How does a small protein grip a site made largely of loops? On this bacterial glutathione peroxidase, exposed backbone offers hydrogen bonds, while greasy side chains lie close to charged ones. A binder has to cover the greasy parts without leaving the polar groups stranded.

Target sequence: MTQLADFTLPLLDGTPQPFAAYAGRPVLIVNTASKCGLTPQYEGLEALYRRYRDQGLVVLGFPCNQFMGQEPGTAEEIAEFCSLTYDVSFPLFAKLEVNGSGESPLYTWLKSEHPGDIEWNFAKFLIGRDGQVAARFAPDVLPADLVPEVEKQL

Starting binder, 90 residues: RRITAEELFEQFLEELSPEQRRRAEPIFERMFRRMERIAERLPPGSRERRRAIFELYKEYYQENEELPGDEDFFDAINLLFQALSRYFRQ

Here is the predicted structure of the unmutated complex.
């Protein structure tokens, strides 16, 4: 049975990151963009991460340019934007696709557990400590609205 | 005192460059009025209101790509959505 720990994906700097490093921890997976009306959600995601990281929460951001080209930048531009504008301290990954024939195997797995193509930037999946998908959230669900569901996984 | 939604919209228009305002003000006013009607129809703080405002944002971004076509106008759509979403979240 596939689980989160089975994946390895490159960070923004290209370094391979085995997801086995997150085993036993609840993980929030979010596809992100720098030029979206929802981009201010980075503030709430960082706040959520800082609030719960000492209880095991990890937040993983996956830049994606598939929604109206709202993530056009290079890895370096994305890293600079997220650090300078939103002080993001959780891991960001190399740009990937979340829908279509070139979609990342990670998102193929996520969508097999909770069907349906990714609607827009800032869709969210919550992974329990057992490495299985616990919940999926639409883009308009704010990070602060996730608190009750995150707490169920702590 | 909390400013009115109309005052917030006028402040948004003042932040636009003269070129942005002249070229797209009618489009932004229509988006604002539609967001106002959503807020009149749906309860403050409701998931339903937030969802409807998000759907309107997507509509204006996706289906109005014939807007003047430069990055400044699409940045302005994002800014308007961000300001009004924050205001109408209550």
């Amino acid at each position: 049975m596939t689980q989160l720990a089975d994946f390895t994906l490159p960070l923004l700097d290209g370094t391979p990151q085995p997801f086995a490093a997150y085993a036993g921890r609840p993980v929030l997976i979010v596809n992100t963009a720098s030029k979206c009306g929802l981009t201010p959600q980075y503030e709430g995601l960082e706040a959520l991460y800082r609030r719960y990281r000492d209880q095991g929460l990890v937040v993983l951001g996956f830049p994606c340019n598939q929604f109206m080209g709202q993530e056009p930048g290079t890895a370096e531009e994305i890293a600079e934007f997220c650090s300078l504008t939103y002080d993001v301290s959780f891991p960001l990954f190399a740009k990937l696709e979340v829908n279509g024939s070139g979609e990342s195997p990670l998102y193929t797995w996520l969508k097999s557990e909770h069907p349906g193509d990714i609607e827009w930037n800032f869709a969210k999946f919550l992974i329990g400590r057992d490495g299985q998908v616990a919940a999926r959230f639409a883009p308009d669900v704010l990070p602060a609205d996730l608190v009750p569901e995150v707490e169920k996984q702590l | 005192r909390r400013i009115t939604a109309e005052e917030l919209f006028e402040q948004f228009l003042e932040e636009l460059s003269p070129e942005q305002r002249r070229r797209a003000e009618p489009i932004f006013e229509r988006m604002f009025r539609r967001m106002e009607r959503i807020a009149e129809r749906l309860p403050p703080g409701s998931r339903e209101r937030r969802r409807a405002i998000f759907e309107l944002y997507k509509e204006y971004y996706q289906e109005n790509e014939e807007l003047p076509g430069d990055e400044d106008f699409f940045d302005a759509i994002n800014l308007l959505f961000q300001a009004l979403s924050r205001y109408f979240r209550q």

All structures and binding effects here come from computation, and none is an experimental result.

The binder starts out using its third and fourth helices. Helix 3 spans target residues from Asp145 past Trp120 to Met68, while helix 4 follows the target's Lys35 to Pro40 stretch. Each step makes several substitutions in the binder and is compared with the working design, the best one so far.

Q: What happens with Tyr57 to Arg and Gln62 to Asn?

A: The pair is predicted to diminish binding sharply, and no reliable pose emerges. In helix 3, Tyr57 packs against target Gly37 and Trp120 and hydrogen-bonds to Gln70 and the Gly37 backbone. Gln62 rests on target Met68 and Trp120. Flexible, charged arginine may be a poor stand-in for the ring, and asparagine may fall short.

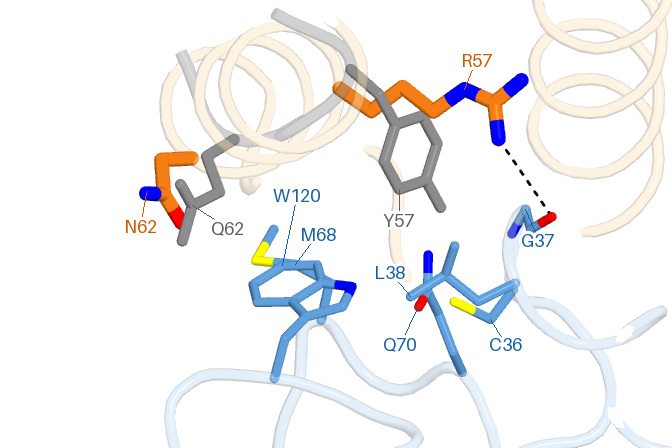
Tyr57 to Arg and Gln62 to Asn near target Gly37, Met68, Gln70 and Trp120, with old side chains gray, new ones orange and target residues blue. These views use one predicted model apiece and draw its polar contacts as dashes; the text follows the consensus of the predictions, so the two can differ.

Q: How about Phe54 to Tyr, Glu65 to Met, Asn78 to Ser and Phe81 to Gln?

A: The predicted effect is strongly negative, leaving the placement uncertain. Phe54 nestles among target Leu38, Trp120, Pro139 and Asp140. On helix 4, Asn78 hydrogen-bonds to the target backbone at Lys35 and Gly37, and Phe81 covers Gly37 and Leu38. Loop residue Glu65 has no lasting contact. Making both rings more polar while shortening a backbone partner plausibly weakens several anchors at once.

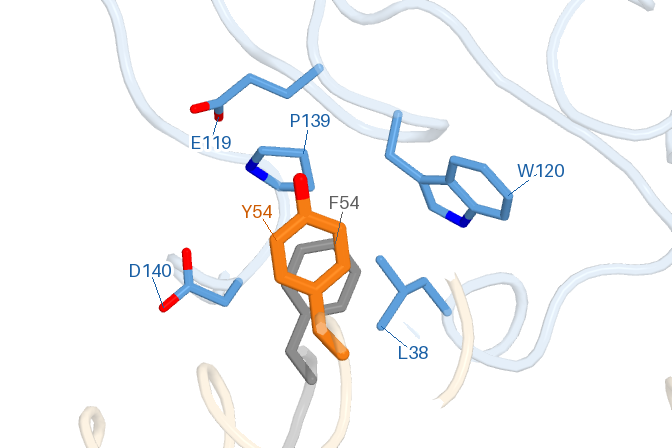
Phe54 to Tyr beside target Leu38, Trp120, Pro139 and Asp140.

Q: What of Lys58 to His, Glu71 to Gln, Asp75 to Ala and Gln82 to Leu?

A: These are expected to hurt badly, and the binder finds no dependable pose. Lys58 forms a salt bridge with target Glu119, as Glu71 does with target Lys35, which Asp75 only grazes. Gln82 hydrogen-bonds to the target's Cys36 backbone. The replacements are largely uncharged and leucine's side chain cannot hydrogen-bond, so lost polar pairing is a likely cause.

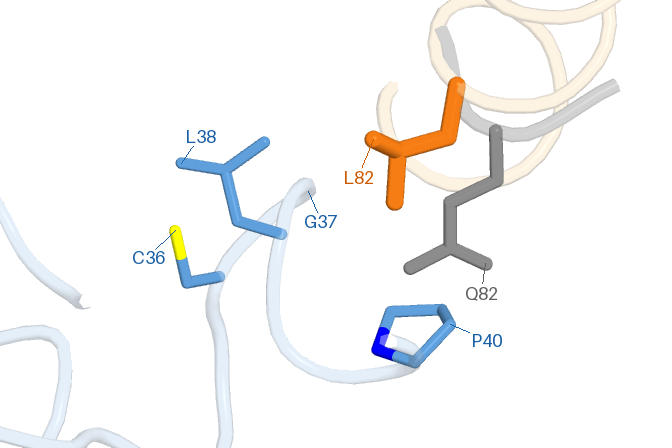
Gln82 to Leu, overlaid on the earlier pose, near target Cys36, Gly37 and Pro40.

Q: What follows from Arg50 to Pro, Glu71 to Asp and Phe81 to Ile?

A: Binding is predicted to diminish greatly. Arg50 lies against target Leu142 and pairs with Asp145, whereas proline just brushes Asp140 and may distort helix 3. Asp71 and Ile81 lose steady contact, and Asn78 lets go of target Gly37. Binder Asp75 takes over the bridge to Lys35, apparently too little compensation.

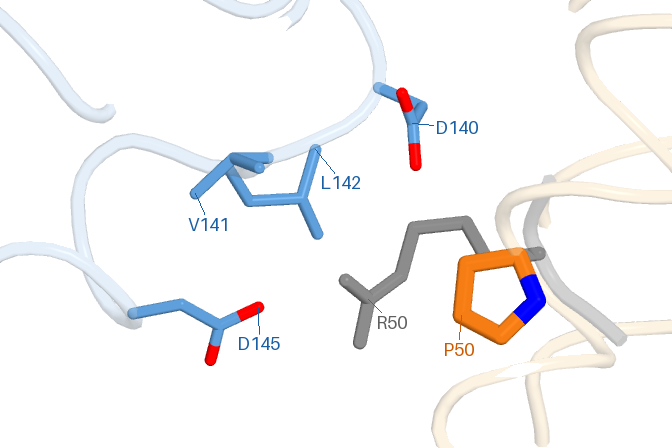
Arg50 to Pro near target Asp140, Leu142 and Asp145.

Q: What do Gln11 to Arg and Tyr61 to Ala do?

A: Predicted binding is essentially unchanged, so neither is kept. Position 11, in helix 1, stays clear of the target. In helix 3, Tyr61 leans on target Met68 and Gln70, while alanine meets Trp120 instead. This ring appears dispensable.

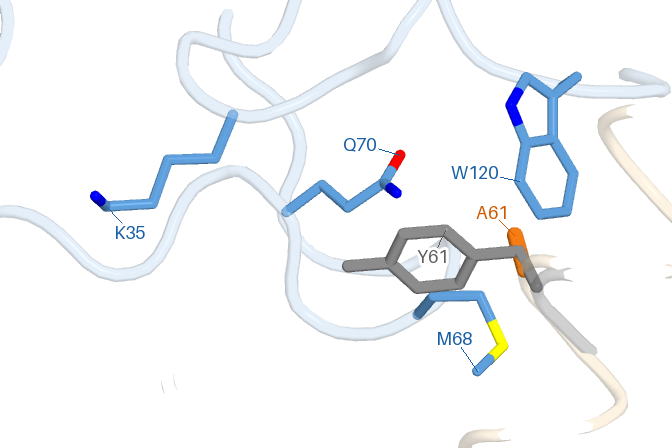
Tyr61 to Ala among target Met68, Gln70 and Trp120.

Q: And Tyr61 to Ala with Glu10 to Arg and Ala83 to Arg?

A: This combination is predicted to boost binding, and all three enter the working design. Ala61 again sits against target Trp120. Positions 10 and 83 have no steady target contact before or after, but binder Arg47 gains a salt bridge to target Asp140. Since Ala61 also appeared in a neutral step, the arginines may contribute indirectly, perhaps through overall charge.

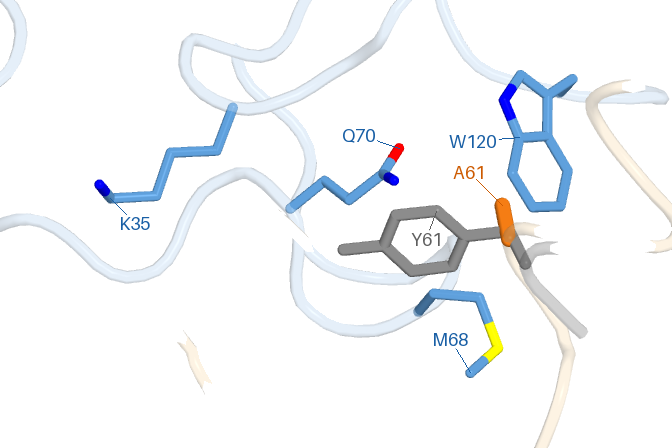
Tyr61 to Ala with target Lys35, Met68, Gln70 and Trp120.

Q: How do Arg51 to Lys, Tyr57 to Phe, Glu71 to Tyr and Arg89 to Ser fare?

A: They are expected to hurt severely, with no trustworthy pose. Arg51 bridges target Glu119 and Asp140, a double role that lysine may struggle to fill. Phenylalanine lacks Tyr57's hydrogen-bonding hydroxyl, Tyr71 lacks the charge that pairs with target Lys35, and serine is much shorter than Arg89, which reaches target Leu142. Any of these could matter.

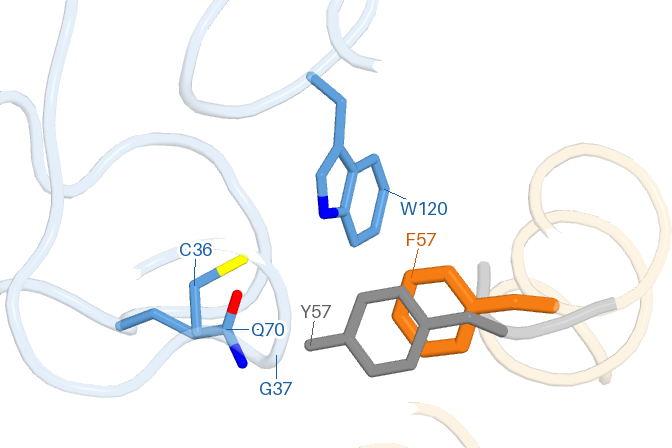
Tyr57 to Phe beside target Gly37, Gln70 and Trp120.

Q: What about Arg47 to His, Arg50 to Gln, Tyr57 to Trp and Gln82 to Asn?

A: The predicted effect is large and negative. Positions 47 and 50 give up their salt bridges to target Asp140 and Asp145, although Gln50 hydrogen-bonds to the Asp140 backbone. Trp57 retains only packing against target Gly37. Asn82 still touches target Gly37 and Pro40 but loses the bond to the Cys36 backbone. Mere contact seems a poor replacement for well-matched polar bonds.

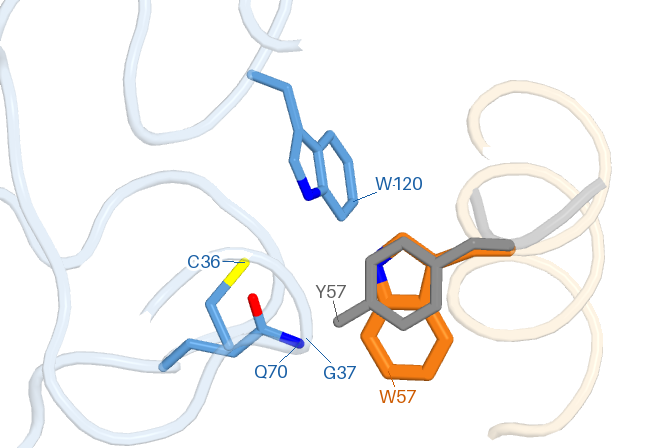
Tyr57 to Trp near target Gly37, Gln70 and Trp120.

Q: Where do Arg47 to Gln, Tyr57 to Leu, Asn78 to Leu and Phe81 to Ser lead?

A: Together they are predicted to diminish binding steeply. Gln47 loses the bridge to target Asp140, Leu57 has no stable contact, and Ser81 hardly reaches target Gly37. Leu78 lies against target Lys35 and Cys36 without asparagine's backbone bonds, and binder Gln62 leaves Met68 and Trp120. The loosened hold around Gly37 probably contributes.

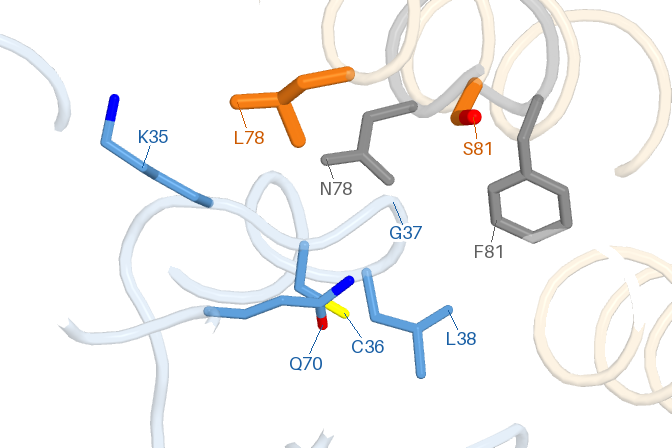
Asn78 to Leu and Phe81 to Ser along target Lys35, Cys36, Gly37 and Leu38.

Q: What is the effect of Phe54 to Tyr with Ala61 to Glu?

A: The pair is expected to hurt a great deal, and no convincing pose remains. Both positions touch target Trp120, and both gain polar groups that may be costly to bury. Tyr54 has now accompanied two large predicted losses, though never alone.

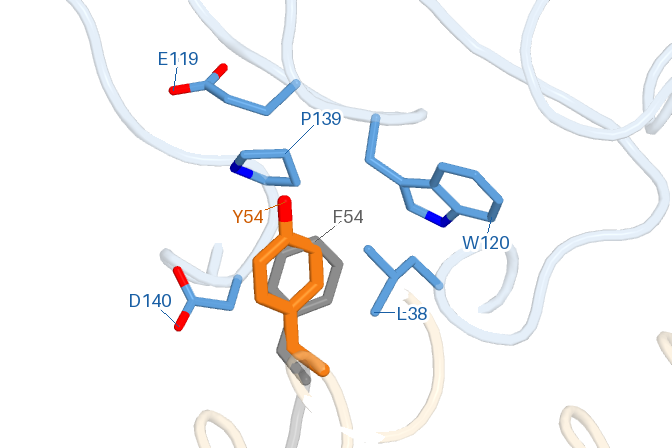
Phe54 to Tyr among target Leu38, Glu119, Trp120, Pro139 and Asp140.

Q: How does the binder respond to Tyr57 to Asn and Lys58 to Arg?

A: The predicted effect is heavily negative. Arg58 preserves lysine's bridge to target Glu119 and its packing against Trp120, but little Asn57 keeps none of tyrosine's contacts. Binder Arg47 also loses its bridge to target Asp140. The missing tyrosine is the likelier cause.

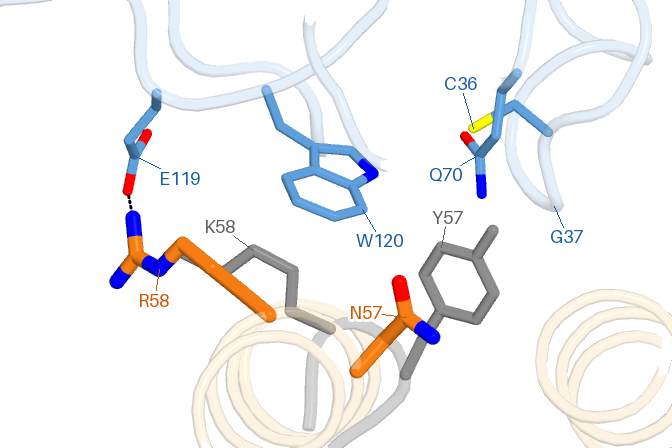
Tyr57 to Asn and Lys58 to Arg near target Gly37, Glu119 and Trp120.

Q: What comes of Arg51 to Tyr and Asn78 to Phe?

A: Binding is predicted to diminish drastically, with no well-defined pose. Tyrosine cannot form Arg51's salt bridges to target Glu119 and Asp140. Phenylalanine cannot supply Asn78's bonds to the target backbone, and its bulk may crowd that loop.

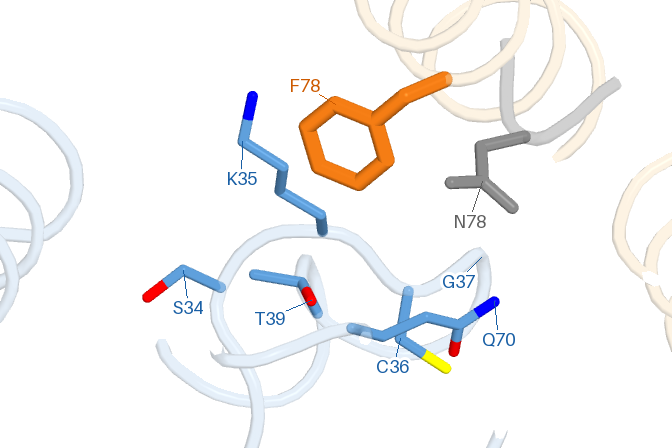
Asn78 to Phe beside target Lys35, Cys36, Gly37 and Gln70.

Q: What do Glu55 to Leu and Phe74 to Leu bring?

A: They are expected to help, and both join the working design. Glu55, in helix 3, sits near the like-charged target Glu119; leucine only skims it, presumably easing repulsion. In helix 4, Leu74 meets target Gln70, where phenylalanine made no steady contact. Binder Lys58 gains a bond to the Glu119 backbone, while Tyr57 loses its Gln70 bond and Cys36 contact. Either leucine could be responsible.

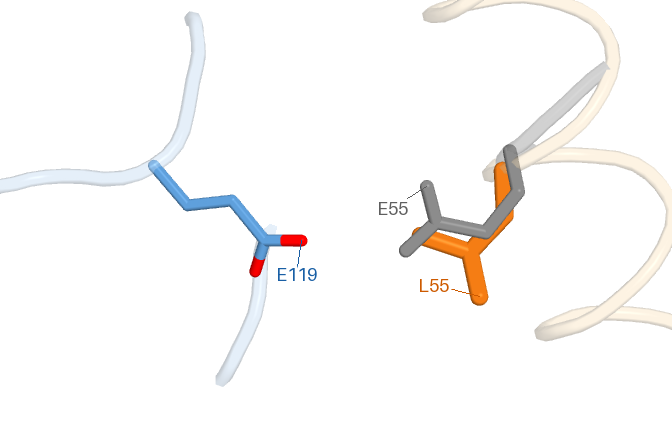
Glu55 to Leu next to target Glu119.

Q: How do Arg50 to Tyr and Gln62 to Leu turn out?

A: The predicted effect is very negative, and the pose becomes unreliable. Arg50 pairs with target Asp145, hydrogen-bonds to the Asp140 backbone and covers Leu142, a combination that uncharged tyrosine cannot match. Leucine might suit target Met68 and Trp120, where Gln62 rests, but its own effect is unresolved.

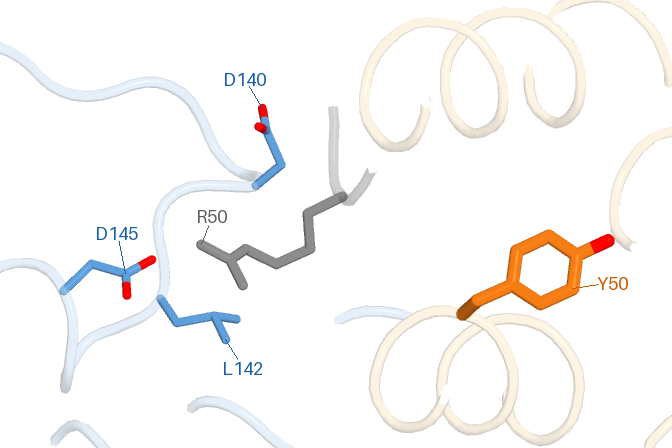
Arg50 to Tyr, overlaid on the earlier pose, near target Asp140, Leu142 and Asp145.

Q: What happens with Ala24 to Phe, Gln62 to Glu, Leu67 to Tyr and Pro68 to Ala?

A: The set is predicted to boost binding, and all four are kept. Position 24, in helix 2, remains away from the interface. Glu62 keeps target Trp120 but releases Met68. That methionine now meets binder Ala61, Ala68 and, lightly, Tyr67, and forms a backbone-to-backbone hydrogen bond with binder Gly69. Removing proline may let the previously unengaged loop settle there. Meanwhile, Lys58 loses its polar bonds to target Glu119, and Tyr57 stops packing against Gly37.

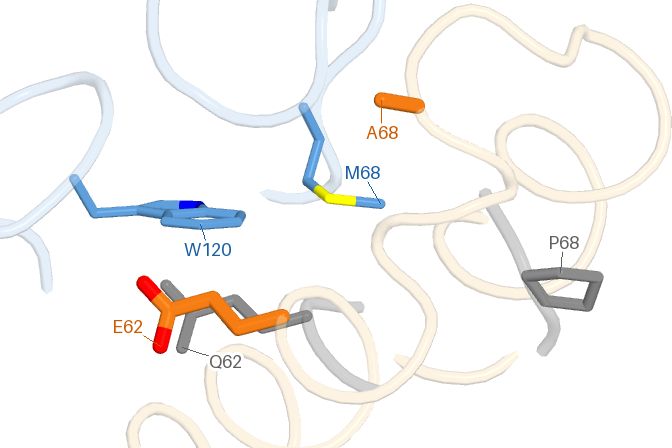
Gln62 to Glu and Pro68 to Ala near target Met68 and Trp120.

This last working design is the best overall, with a confidently modelled interface and much better predicted binding than the start.

Final binder: RRITAEELFRQFLEELSPEQRRRFEPIFERMFRRMERIAERLPPGSRERRRAIFLLYKEYAEENEEYAGDEDFLDAINLLFQRLSRYFRQ

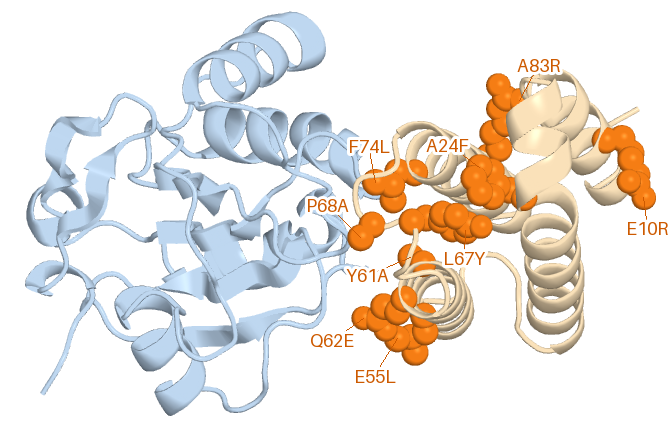
The final complex, with the target pale blue, the binder pale orange and side chains that differ from the start as orange spheres.

So what does this target want? Because substitutions came in groups, the lessons are inferences. The predictions favor an aromatic center: binder Phe54 against target Leu38, Trp120 and Pro139, Phe81 over Gly37 and Leu38, and Tyr57 touching Trp120 while bonding to the Gly37 backbone. They favor amides at binder positions 78 and 82 to satisfy the backbone of the target's Lys35 to Gly37 loop, and arginines at 47, 50 and 51 to meet target Glu119, Asp140 and Asp145. Around target Met68, compact nonpolar residues at binder positions 61, 68 and 74 fit well, alongside a loop backbone free to hydrogen-bond.

The predictions argue against trading away those rings, replacing the amides with greasy groups, neutralizing the arginines or keeping an acid at binder position 55, beside target Glu119.